# Shaping a nanobody against ribosomal protein bL21

The target is bL21, a protein of the large ribosomal subunit, from Neorickettsia. The binding site is a patch of largely hydrophobic strand residues, bordered by charged loops. The binder is a 122-residue nanobody. All structures and outcomes here come from prediction, and none was measured at the bench.

Target sequence: MLAVVEQGSKQYLVRKGQVISVEKISAEPGKEVEISCVKCVLDEEARPHFGVGTVKAKVLAQERGEKLVIFKKRRRKNSRRRNGHRQYVTILRVTDVTL

Starting nanobody: QVQLQESGGGLVQAGGSLRLSCAASGTIDSFTLMGWYRQAPGKEREFVATIIGPEFTGYADSVKGRFTISRDNAKNTVYLQMNSLKPEDTAVYYCAVYDLDYKSPSDAYAYWGQGTQVTVSS

In silico complex, binder last:
């Protein structure tokens, strides 16, 4: 059984046991989450079922993406602002795909 | 909007082969769900085959082992290779593309082609 899920601005094609890296989900490693946006589930005969089904995944890790450091200069002498952008990604293992 | 153009239909003798193509206008990514359906006169449209991604395919029992669905993402095209054709395969074949970029499940939408006639003579 296969599902198309959306997390953040990306879609993922997933099945039970698959590991994916998605835009941050607020959950601690070890917790199971239900992926809220399930676009489609393909049943055992590959027939599509839209807007239905459940995908559960276990949070394996919260990882830090690459930092993008943007140097900003302010008018005051001692004020430098480093615009560090840290993208967190959540590593999930899909534990269940059901209709 | 997506527009679909089926081609490759025609008349073929039983046991023969045909390859249907469905070219899509617009951008179709690797998560686009595509499929083939068919409708014989006086019958309801029935599922034939589906494809999503490079490897996931599914088939109706009546065509398993005879038909193969494939896609070429660079050409925005899905194919249906039909082998060992039988008179029972005679139908108008429709390509479908499902739009998974919707906000609500009630807004799910499929785009359909105009169909291509396949006629299998005995």
């Amino acid at each position: 059984m296969l599902a198309v899920v959306e997390q953040g601005s990306k879609q993922y094609l997933v099945r039970k046991g698959q590991v994916i890296s998605v835009e941050k989900i607020s959950a601690e490693p070890g917790k199971e989450v239900e992926i809220s946006c399930v676009k489609c589930v393909l049943d055992e005969e590959a027939r599509p079922h839209f807007g239905v089904g459940t995908v559960k995944a276990k949070v394996l890790a919260q990882e830090r993406g690459e930092k993008l450091v943007i140097f900003k200069k302010r008018r005051r002498k001692n004020s430098r602002r480093r615009n560090g952008h840290r993208q967190y990604v959540t590593i999930l293992r899909v534990t269940d795909v059901t209709l | 909007q997506v527009q679909l153009q089926e081609s490759g239909g025609g008349l073929v003798q039983a046991g023969g082969s045909l390859r249907l193509s469905c070219a899509a206008s617009g951008t179709i990514d690797s998560f686009t769900l595509m499929g083939w359906y068919r409708q014989a006169p006086g019958k309801e449209r029935e599922f034939v085959a589906t494809i999503i991604g490079p490897e996931f395919t599914g088939y109706a029992d009546s065509v398993k082992g005879r038909f193969t669905i494939s896609r070429d993402n660079a050409k925005n095209t899905v194919y249906l290779q039909m082998n060992s054709l039988k008179p029972e395969d005679t139908a108008v074949y429709y390509c479908a593309v499902y739009d998974l970029d919707y906000k609500s499940p009630s807004d799910a939408y499929a785009y359909w082609g105009q169909g291509t006639q396949v006629t299998v003579s005995s």

Numbering runs sequentially along each chain and follows no antibody scheme. At the outset, CDR1 meets target Gln11, Tyr12, Leu42 and Pro48, CDR2 reaches target Leu2 and Ala46, and CDR3 covers target Val4 and Phe50. Every substitution is in the nanobody, and each step is compared with the current lead, the best design up to that point.

## The CDR2 flank and CDR3

The first step puts asparagine in place of Gly53, which grazes target Leu13, and serine in place of Tyr59, which has no stable partner. The pair comes out ahead in the prediction and is kept. Asn53 makes no lasting contact and Ser59 only brushes target Glu45, but framework Phe47 gains target Pro48, and Asp61 forms a backbone hydrogen bond with target Glu45. The benefit may be indirect, through a better-seated framework.

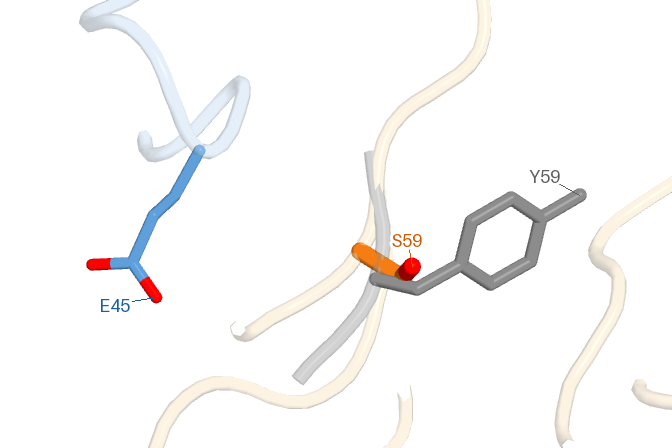
Serine in place of Tyr59 near target Glu45, with the old side chain gray, the new one orange and target residues blue, as in all close-ups. These views use one predicted model apiece and draw its polar contacts as dashes; the text follows the consensus of the predictions, so the two can differ.

Next comes tyrosine in place of Gly58, which lies lightly against target Glu45 and Ala46, with threonine in place of Pro105, originally against target Gly51. This is computed to be strongly unfavorable, and the current lead stands. No reliable binding geometry emerges. A ring may crowd the target loop, or CDR3 may miss the rigidity of proline.

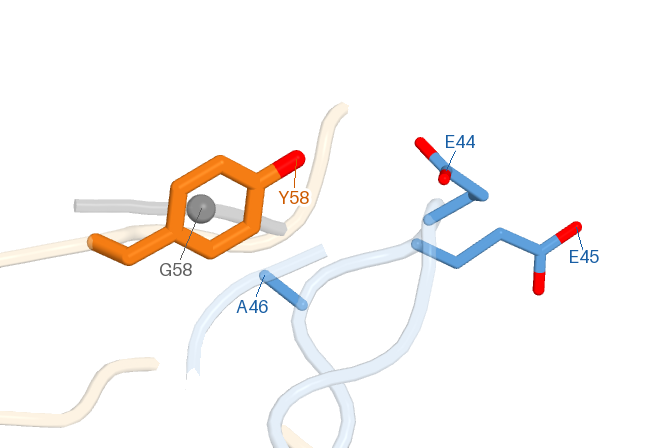
Tyrosine in place of Gly58, with target Glu44, Glu45 and Ala46.

In CDR3, leucine goes in place of Asp101, which hydrogen-bonds to target Gln11. With it come aspartate in place of Ala108, just touching target Phe50, and tyrosine in place of Ala110, which touches nothing steadily. The design comes out ahead in the prediction and becomes the current lead.

The nanobody shifts: Leu101 rests against target Gln11, Thr50 hydrogen-bonds to the backbone of target Glu45 and Ala46, and Phe56 reaches target Met1. The framework contacts gained earlier are lost. Residues 108 and 110 have no steady partners, so removing a charge beside the hydrophobic patch at 101 is a plausible, though unisolated, cause.

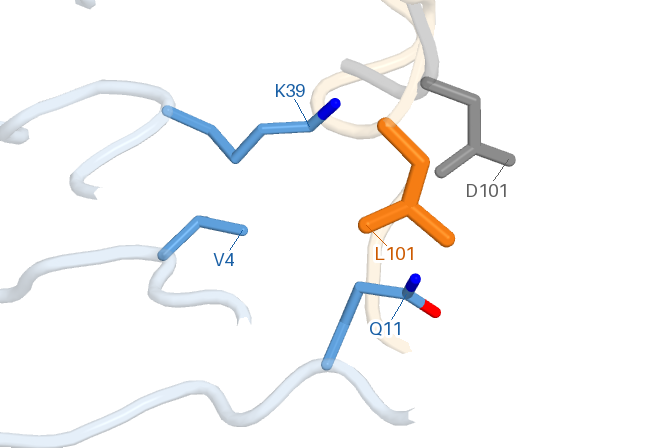
Leucine in place of Asp101, with target Val4, Gln11 and Lys39 and the old binder laid onto the new pose.

## Around the rings of CDR1 and CDR2

Phe56 covers target Met1, Leu2, Leu42 and Ala46. This step tries tyrosine in place of Phe56, tyrosine in place of Ser59, at the edge of target Glu45, and proline in place of Lys103, which skims target Gln11 and Lys39. The prediction is essentially level, so nothing is kept. Tyr56 retains most of the packing and hydrogen-bonds to the backbone of target Met1, Leu42 and Asp43, while Pro103 meets target Phe50. The new hydrogen bonds may simply repay the cost of taking a hydroxyl out of water.

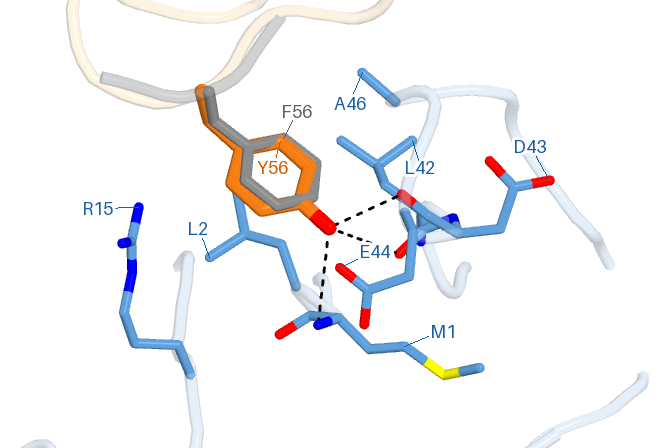
Tyrosine in place of Phe56, with target residues including Met1, Leu2, Leu42, Asp43 and Ala46.

Phe31 spans target Val4, Gln11, Tyr12 and Leu13. Leucine in place of Phe31 arrives with lysine in place of Gly58 and glutamine in place of Lys103, both light contacts. The result falls far behind in the prediction and is dropped. Leu31 holds only target Val4, and Thr50 loses its backbone hydrogen bonds. Lys58 finds target Ala46 and Gln103 finds target Phe50, but these apparently cannot make up for such losses.

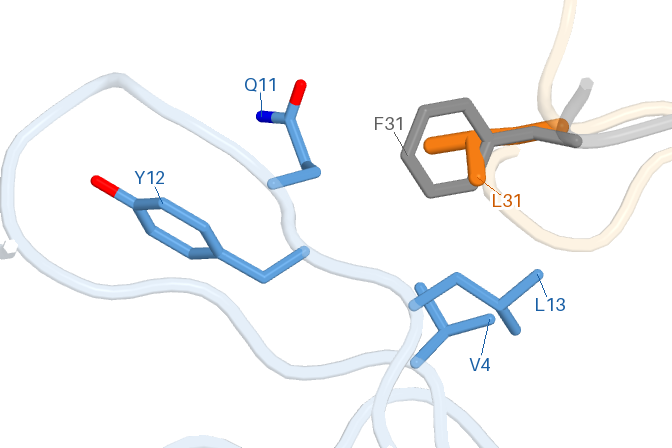
Leucine in place of Phe31, with target Val4, Gln11, Tyr12 and Leu13.

The next step has tyrosine in place of Thr50, the hydrogen-bond partner of the target loop, aspartate in place of Gly58 beside it, and valine in place of Leu100, which contacts target Val4 and Leu42. It is computed to be about neutral, leaving the current lead unchanged. In a shifted pose, Tyr50 trades hydrogen bonds for packing against target Leu2 and Ala46, Val100 keeps both partners, and Asp58 sits near the like-charged target Glu44. Gains and losses seem to cancel.

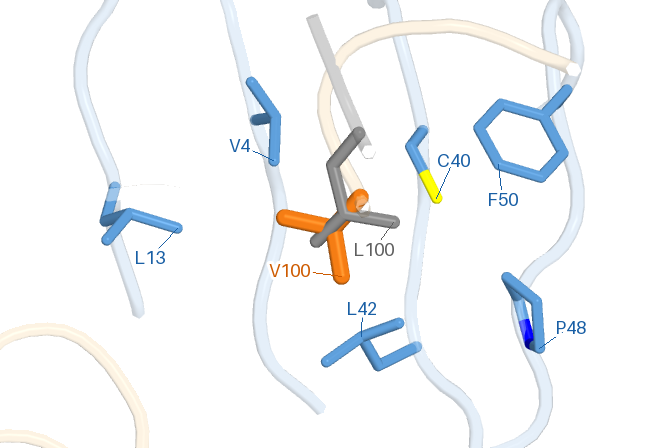
Valine in place of Leu100, with target residues including Val4, Cys40, Leu42 and Phe50.

At the rim, aspartate goes in place of Ser30, which grazes target Leu13, and in place of Glu55, which grazes target Arg15. The prediction hardly moves, and neither is kept. Both contacts remain faint, probably leaving these side chains mostly in solvent.

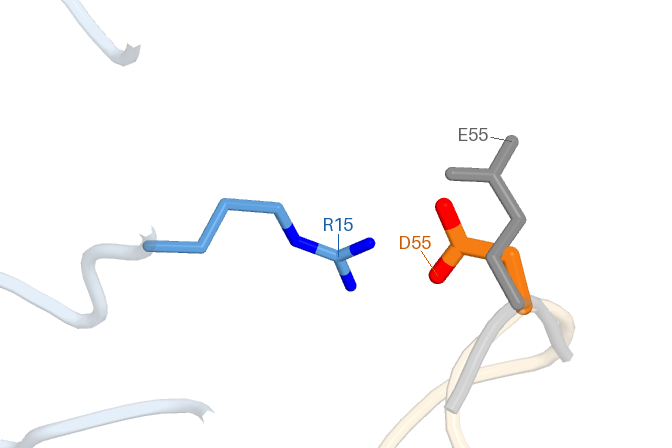
Aspartate in place of Glu55, near target Arg15.

Leucine in place of Phe31, the ring over the target Gln11 strand, now returns with arginine in place of Leu33, which contacts target Pro48, and arginine in place of Gly58, by the acidic loop. The combination is computed to be highly unfavorable and is discarded. The model cannot place the nanobody with confidence. Losing a ring while pushing a charge toward hydrophobic surface could account for that.

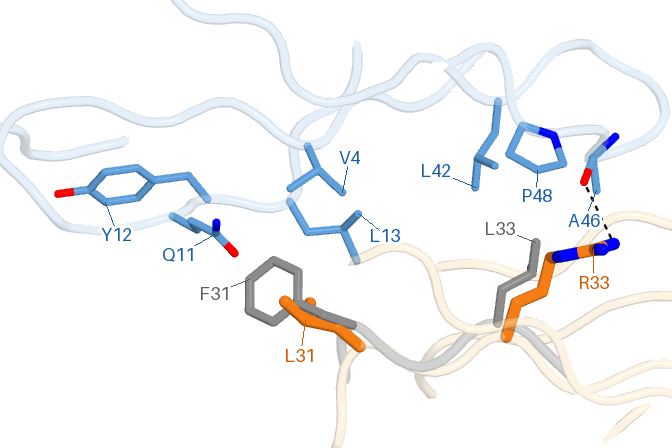
Leucine in place of Phe31 and arginine in place of Leu33, with target residues including Val4, Tyr12, Leu42 and Pro48.

## The surface around target Pro48 and Phe50

Here we have isoleucine in place of Leu33, against target Pro48, leucine in place of Ser59, near target Glu45, and valine in place of Leu100, against target Val4 and Leu42. This comes out behind in the prediction, so the current lead stays. Ile33 adds target Leu42, Val100 exchanges that residue for target Cys40, and Phe31 loses target Leu13. Branching next to the backbone may fit less well, though these modest changes give no clear explanation.

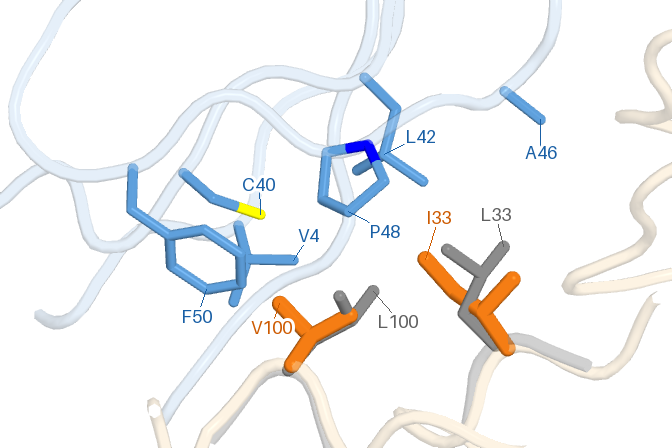
Valine in place of Leu100 and isoleucine in place of Leu33, with target residues including Val4, Cys40, Leu42 and Pro48.

Leucine in place of Tyr98, which lies against target Phe50, is combined with two rim substitutions seen before: aspartate in place of Glu55 and tyrosine in place of Ser59. The set is computed to be favorable, and all three carry forward. Leu98 touches both target Pro48 and Phe50, while the rim contacts stay faint. Since those rim substitutions appeared in neutral steps, the fit of a compact side chain at 98 is the likeliest explanation.

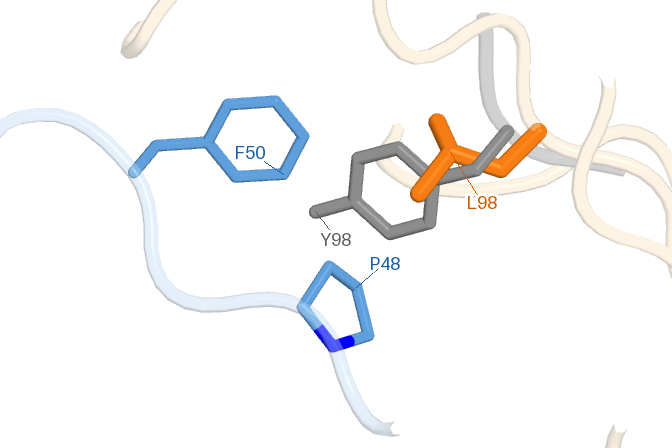
Leucine in place of Tyr98, with target Pro48 and Phe50.

Then methionine goes in place of Leu98, over target Pro48 and Phe50, and aspartate in place of Leu101, against target Gln11. The design comes out far behind in the prediction and is set aside. The pose moves, Met98 loses target Pro48, and Phe31 loses target Val4 and Tyr12. Asp101 recovers its hydrogen bond to target Gln11 but lies near target Glu6, so repulsion may contribute.

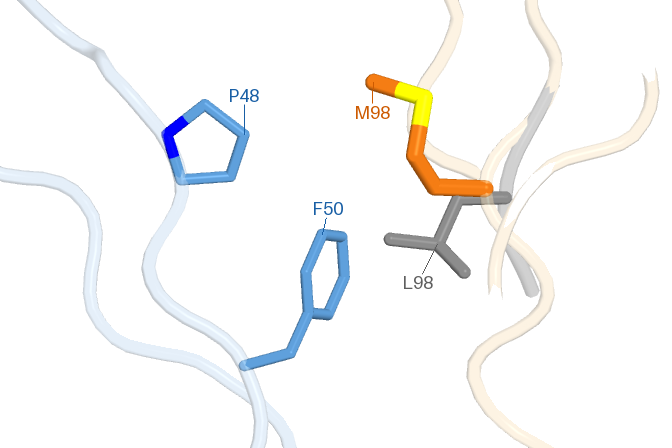
Methionine in place of Leu98, with target Pro48 and Phe50 and the old binder laid onto the new pose.

Another step at this surface puts isoleucine in place of Leu98, aspartate in place of Ser30, near target Leu13, and alanine in place of Thr57, which skims target Glu44 and Ala46. It comes out ahead in the prediction and takes over as the current lead. Ile98 keeps target Pro48 and Phe50, Leu33 regains target Leu42, and Asp30 and Ala57 remain peripheral. Subtly better packing is plausible, but the contacts do not single out a cause.

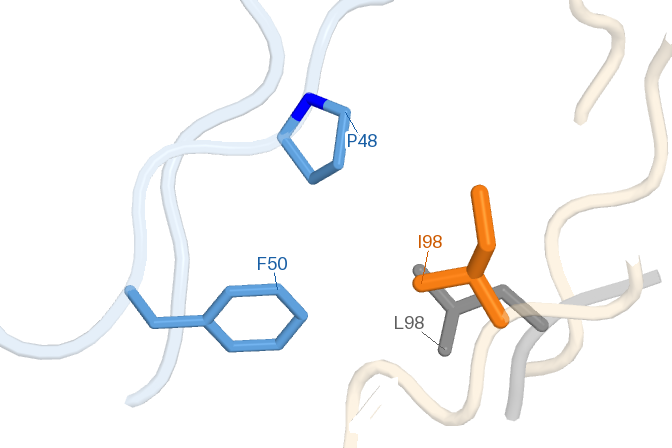
Isoleucine in place of Leu98, with target Pro48 and Phe50.

## Target Leu42 and the adjoining loop

Phenylalanine in place of Leu33, which bridges target Leu42 and Pro48, is paired with isoleucine in place of Phe56, the ring over target Met1, Leu2, Leu42 and Ala46. This is computed to be strongly unfavorable and is not kept. Phe33 holds only target Leu42, Ile56 holds only target Leu2, and Thr50 loses its hydrogen bond to target Ala46. Both positions remain hydrophobic, which suggests that shape matters too.

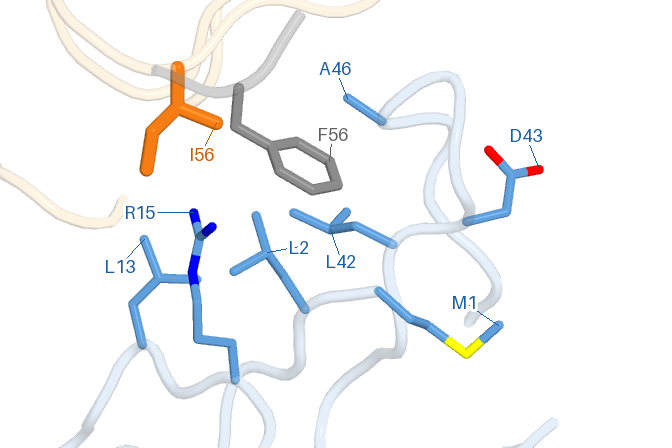
Isoleucine in place of Phe56, with target residues including Met1, Leu2, Leu42 and Ala46.

Arginine now goes in place of Phe31, over the target Gln11 strand, and in place of Thr50, bonded to the target Ala46 backbone. Proline goes in place of Tyr59, which brushes target Glu45. The prediction puts this far behind, and the current lead holds. Arg31 retains only target Leu13, Arg50 approaches the positive target Arg47, and Pro59 loses contact. Asp55 gains a salt bridge to target Arg15, but lost packing and repulsion probably outweigh it.

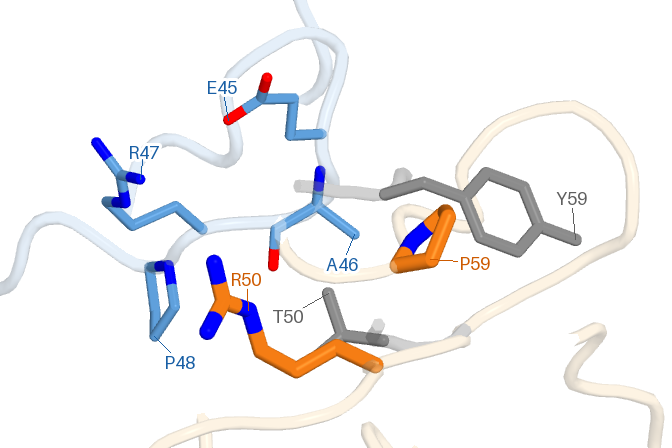
Arginine in place of Thr50 and proline in place of Tyr59, with target Glu45, Ala46, Arg47 and Pro48.

The following step brings aspartate in place of Asn53, lightly on target Leu13, arginine in place of Gly58, beside target Glu45 and Ala46, and phenylalanine in place of Tyr109, which contacts target Phe50. It is computed to be unfavorable and is dropped. Salt bridges form from Asp53 to target Arg15 and from Arg58 to target Glu44. However, Phe109 loses its partner, Thr50 its hydrogen bond, Phe47 target Arg47, and Phe56 target Met1. Exposed ion pairs often gain little over hydration, and here they seem a poor trade.

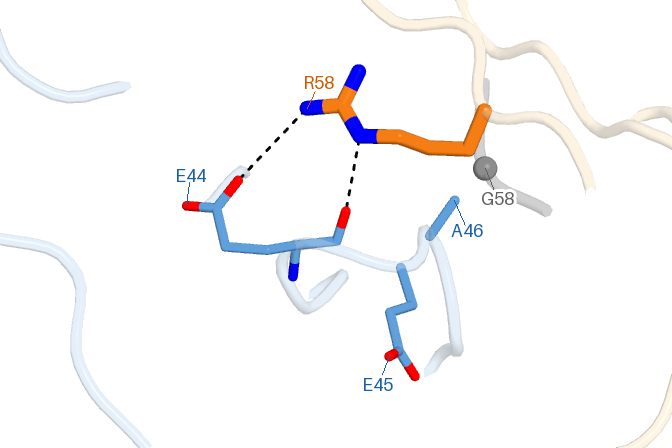
Arginine in place of Gly58, with target Glu44, Glu45 and Ala46.

## Across the hydrophobic face

Valine in place of Leu33, against target Leu42 and Pro48, accompanies tryptophan in place of Ile98, against target Pro48 and Phe50, and leucine in place of Tyr102, also against target Phe50. The trio comes out behind in the prediction and is left out. Trp98 keeps both partners, but Val33 no longer reaches target Pro48, Leu102 disengages, and Phe56 loses target Leu42. The smaller side chains may leave gaps that tryptophan cannot fill.

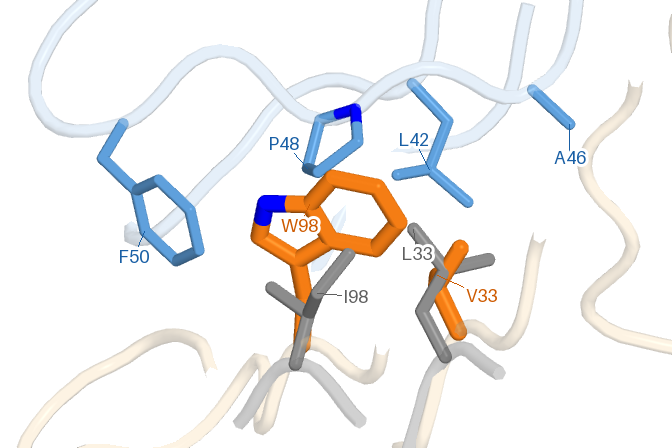
Valine in place of Leu33 and tryptophan in place of Ile98, with target Leu42, Ala46, Pro48 and Phe50.

Serine in place of Phe31 and histidine in place of Phe56 alter both broadly contacting rings, while tyrosine in place of Ile98 changes the residue over target Pro48 and Phe50. The effect is computed to be highly unfavorable, and none is kept. Ser31 has no steady partner and Tyr98 keeps only target Phe50. His56 hydrogen-bonds to the target Asp43 backbone but gives up target Met1 and Leu42. The likely cost is lost hydrophobic burial.

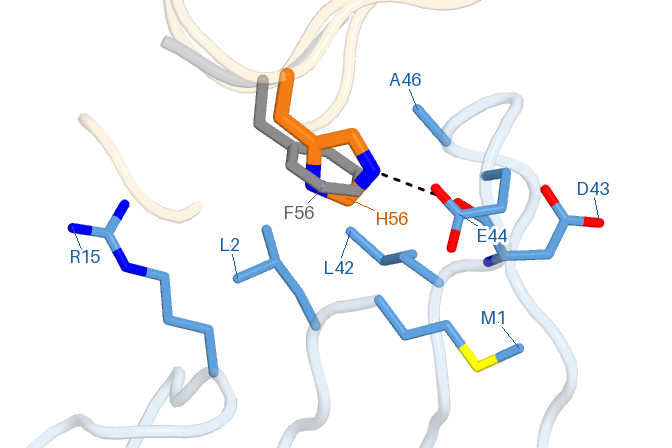
Histidine in place of Phe56, with target residues including Met1, Leu2, Leu42, Asp43 and Ala46.

## What bL21 wants from a binder

The best design is the one that introduced Ile98. It carries Asp30, Asn53, Asp55, Ala57, Ile98, Leu101, Asp108 and Tyr110, with position 59 back at tyrosine. It comes out far ahead of the start in the prediction, with a confidently modelled interface.

Final nanobody: QVQLQESGGGLVQAGGSLRLSCAASGTIDDFTLMGWYRQAPGKEREFVATIINPDFAGYADSVKGRFTISRDNAKNTVYLQMNSLKPEDTAVYYCAVIDLLYKSPSDDYYYWGQGTQVTVSS

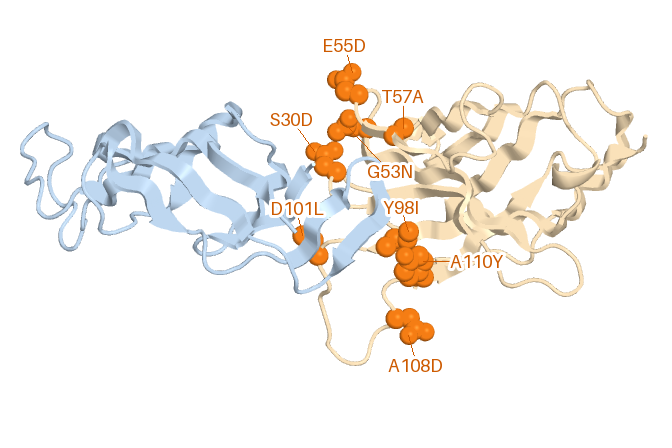
The final complex, with the target pale blue, the binder pale orange and side chains that differ from the start as orange spheres.

Substitutions came in groups, so preferences at single positions are inferences. The predictions favor two broad aromatic contacts: Phe31 across target Val4, Gln11, Tyr12 and Leu13, and phenylalanine, or possibly tyrosine, at 56 over target Met1, Leu2 and Ala46. They favor branched aliphatic side chains alongside: Leu33 on target Leu42 and Pro48, isoleucine or leucine at 98 on target Pro48 and Phe50, Leu100 among target Val4, Leu42 and Phe50, and Leu101 against target Gln11. Tyr102 and Tyr109 complete the cover of target Phe50, while Thr50 bonds to the target Ala46 backbone and framework Phe47 meets target Arg47.

The predictions argue against giving up the rings at 31 and 56, reshaping Leu33, or placing large side chains at Gly58. They also disfavor like charges facing each other, as with aspartate at 101 or arginine at 50, although the framework's Asp61 is tolerated near target Glu45. Rim positions such as 30, 55 and 59 appear more forgiving, but salt bridges there do not seem to repay lost packing on the hydrophobic face.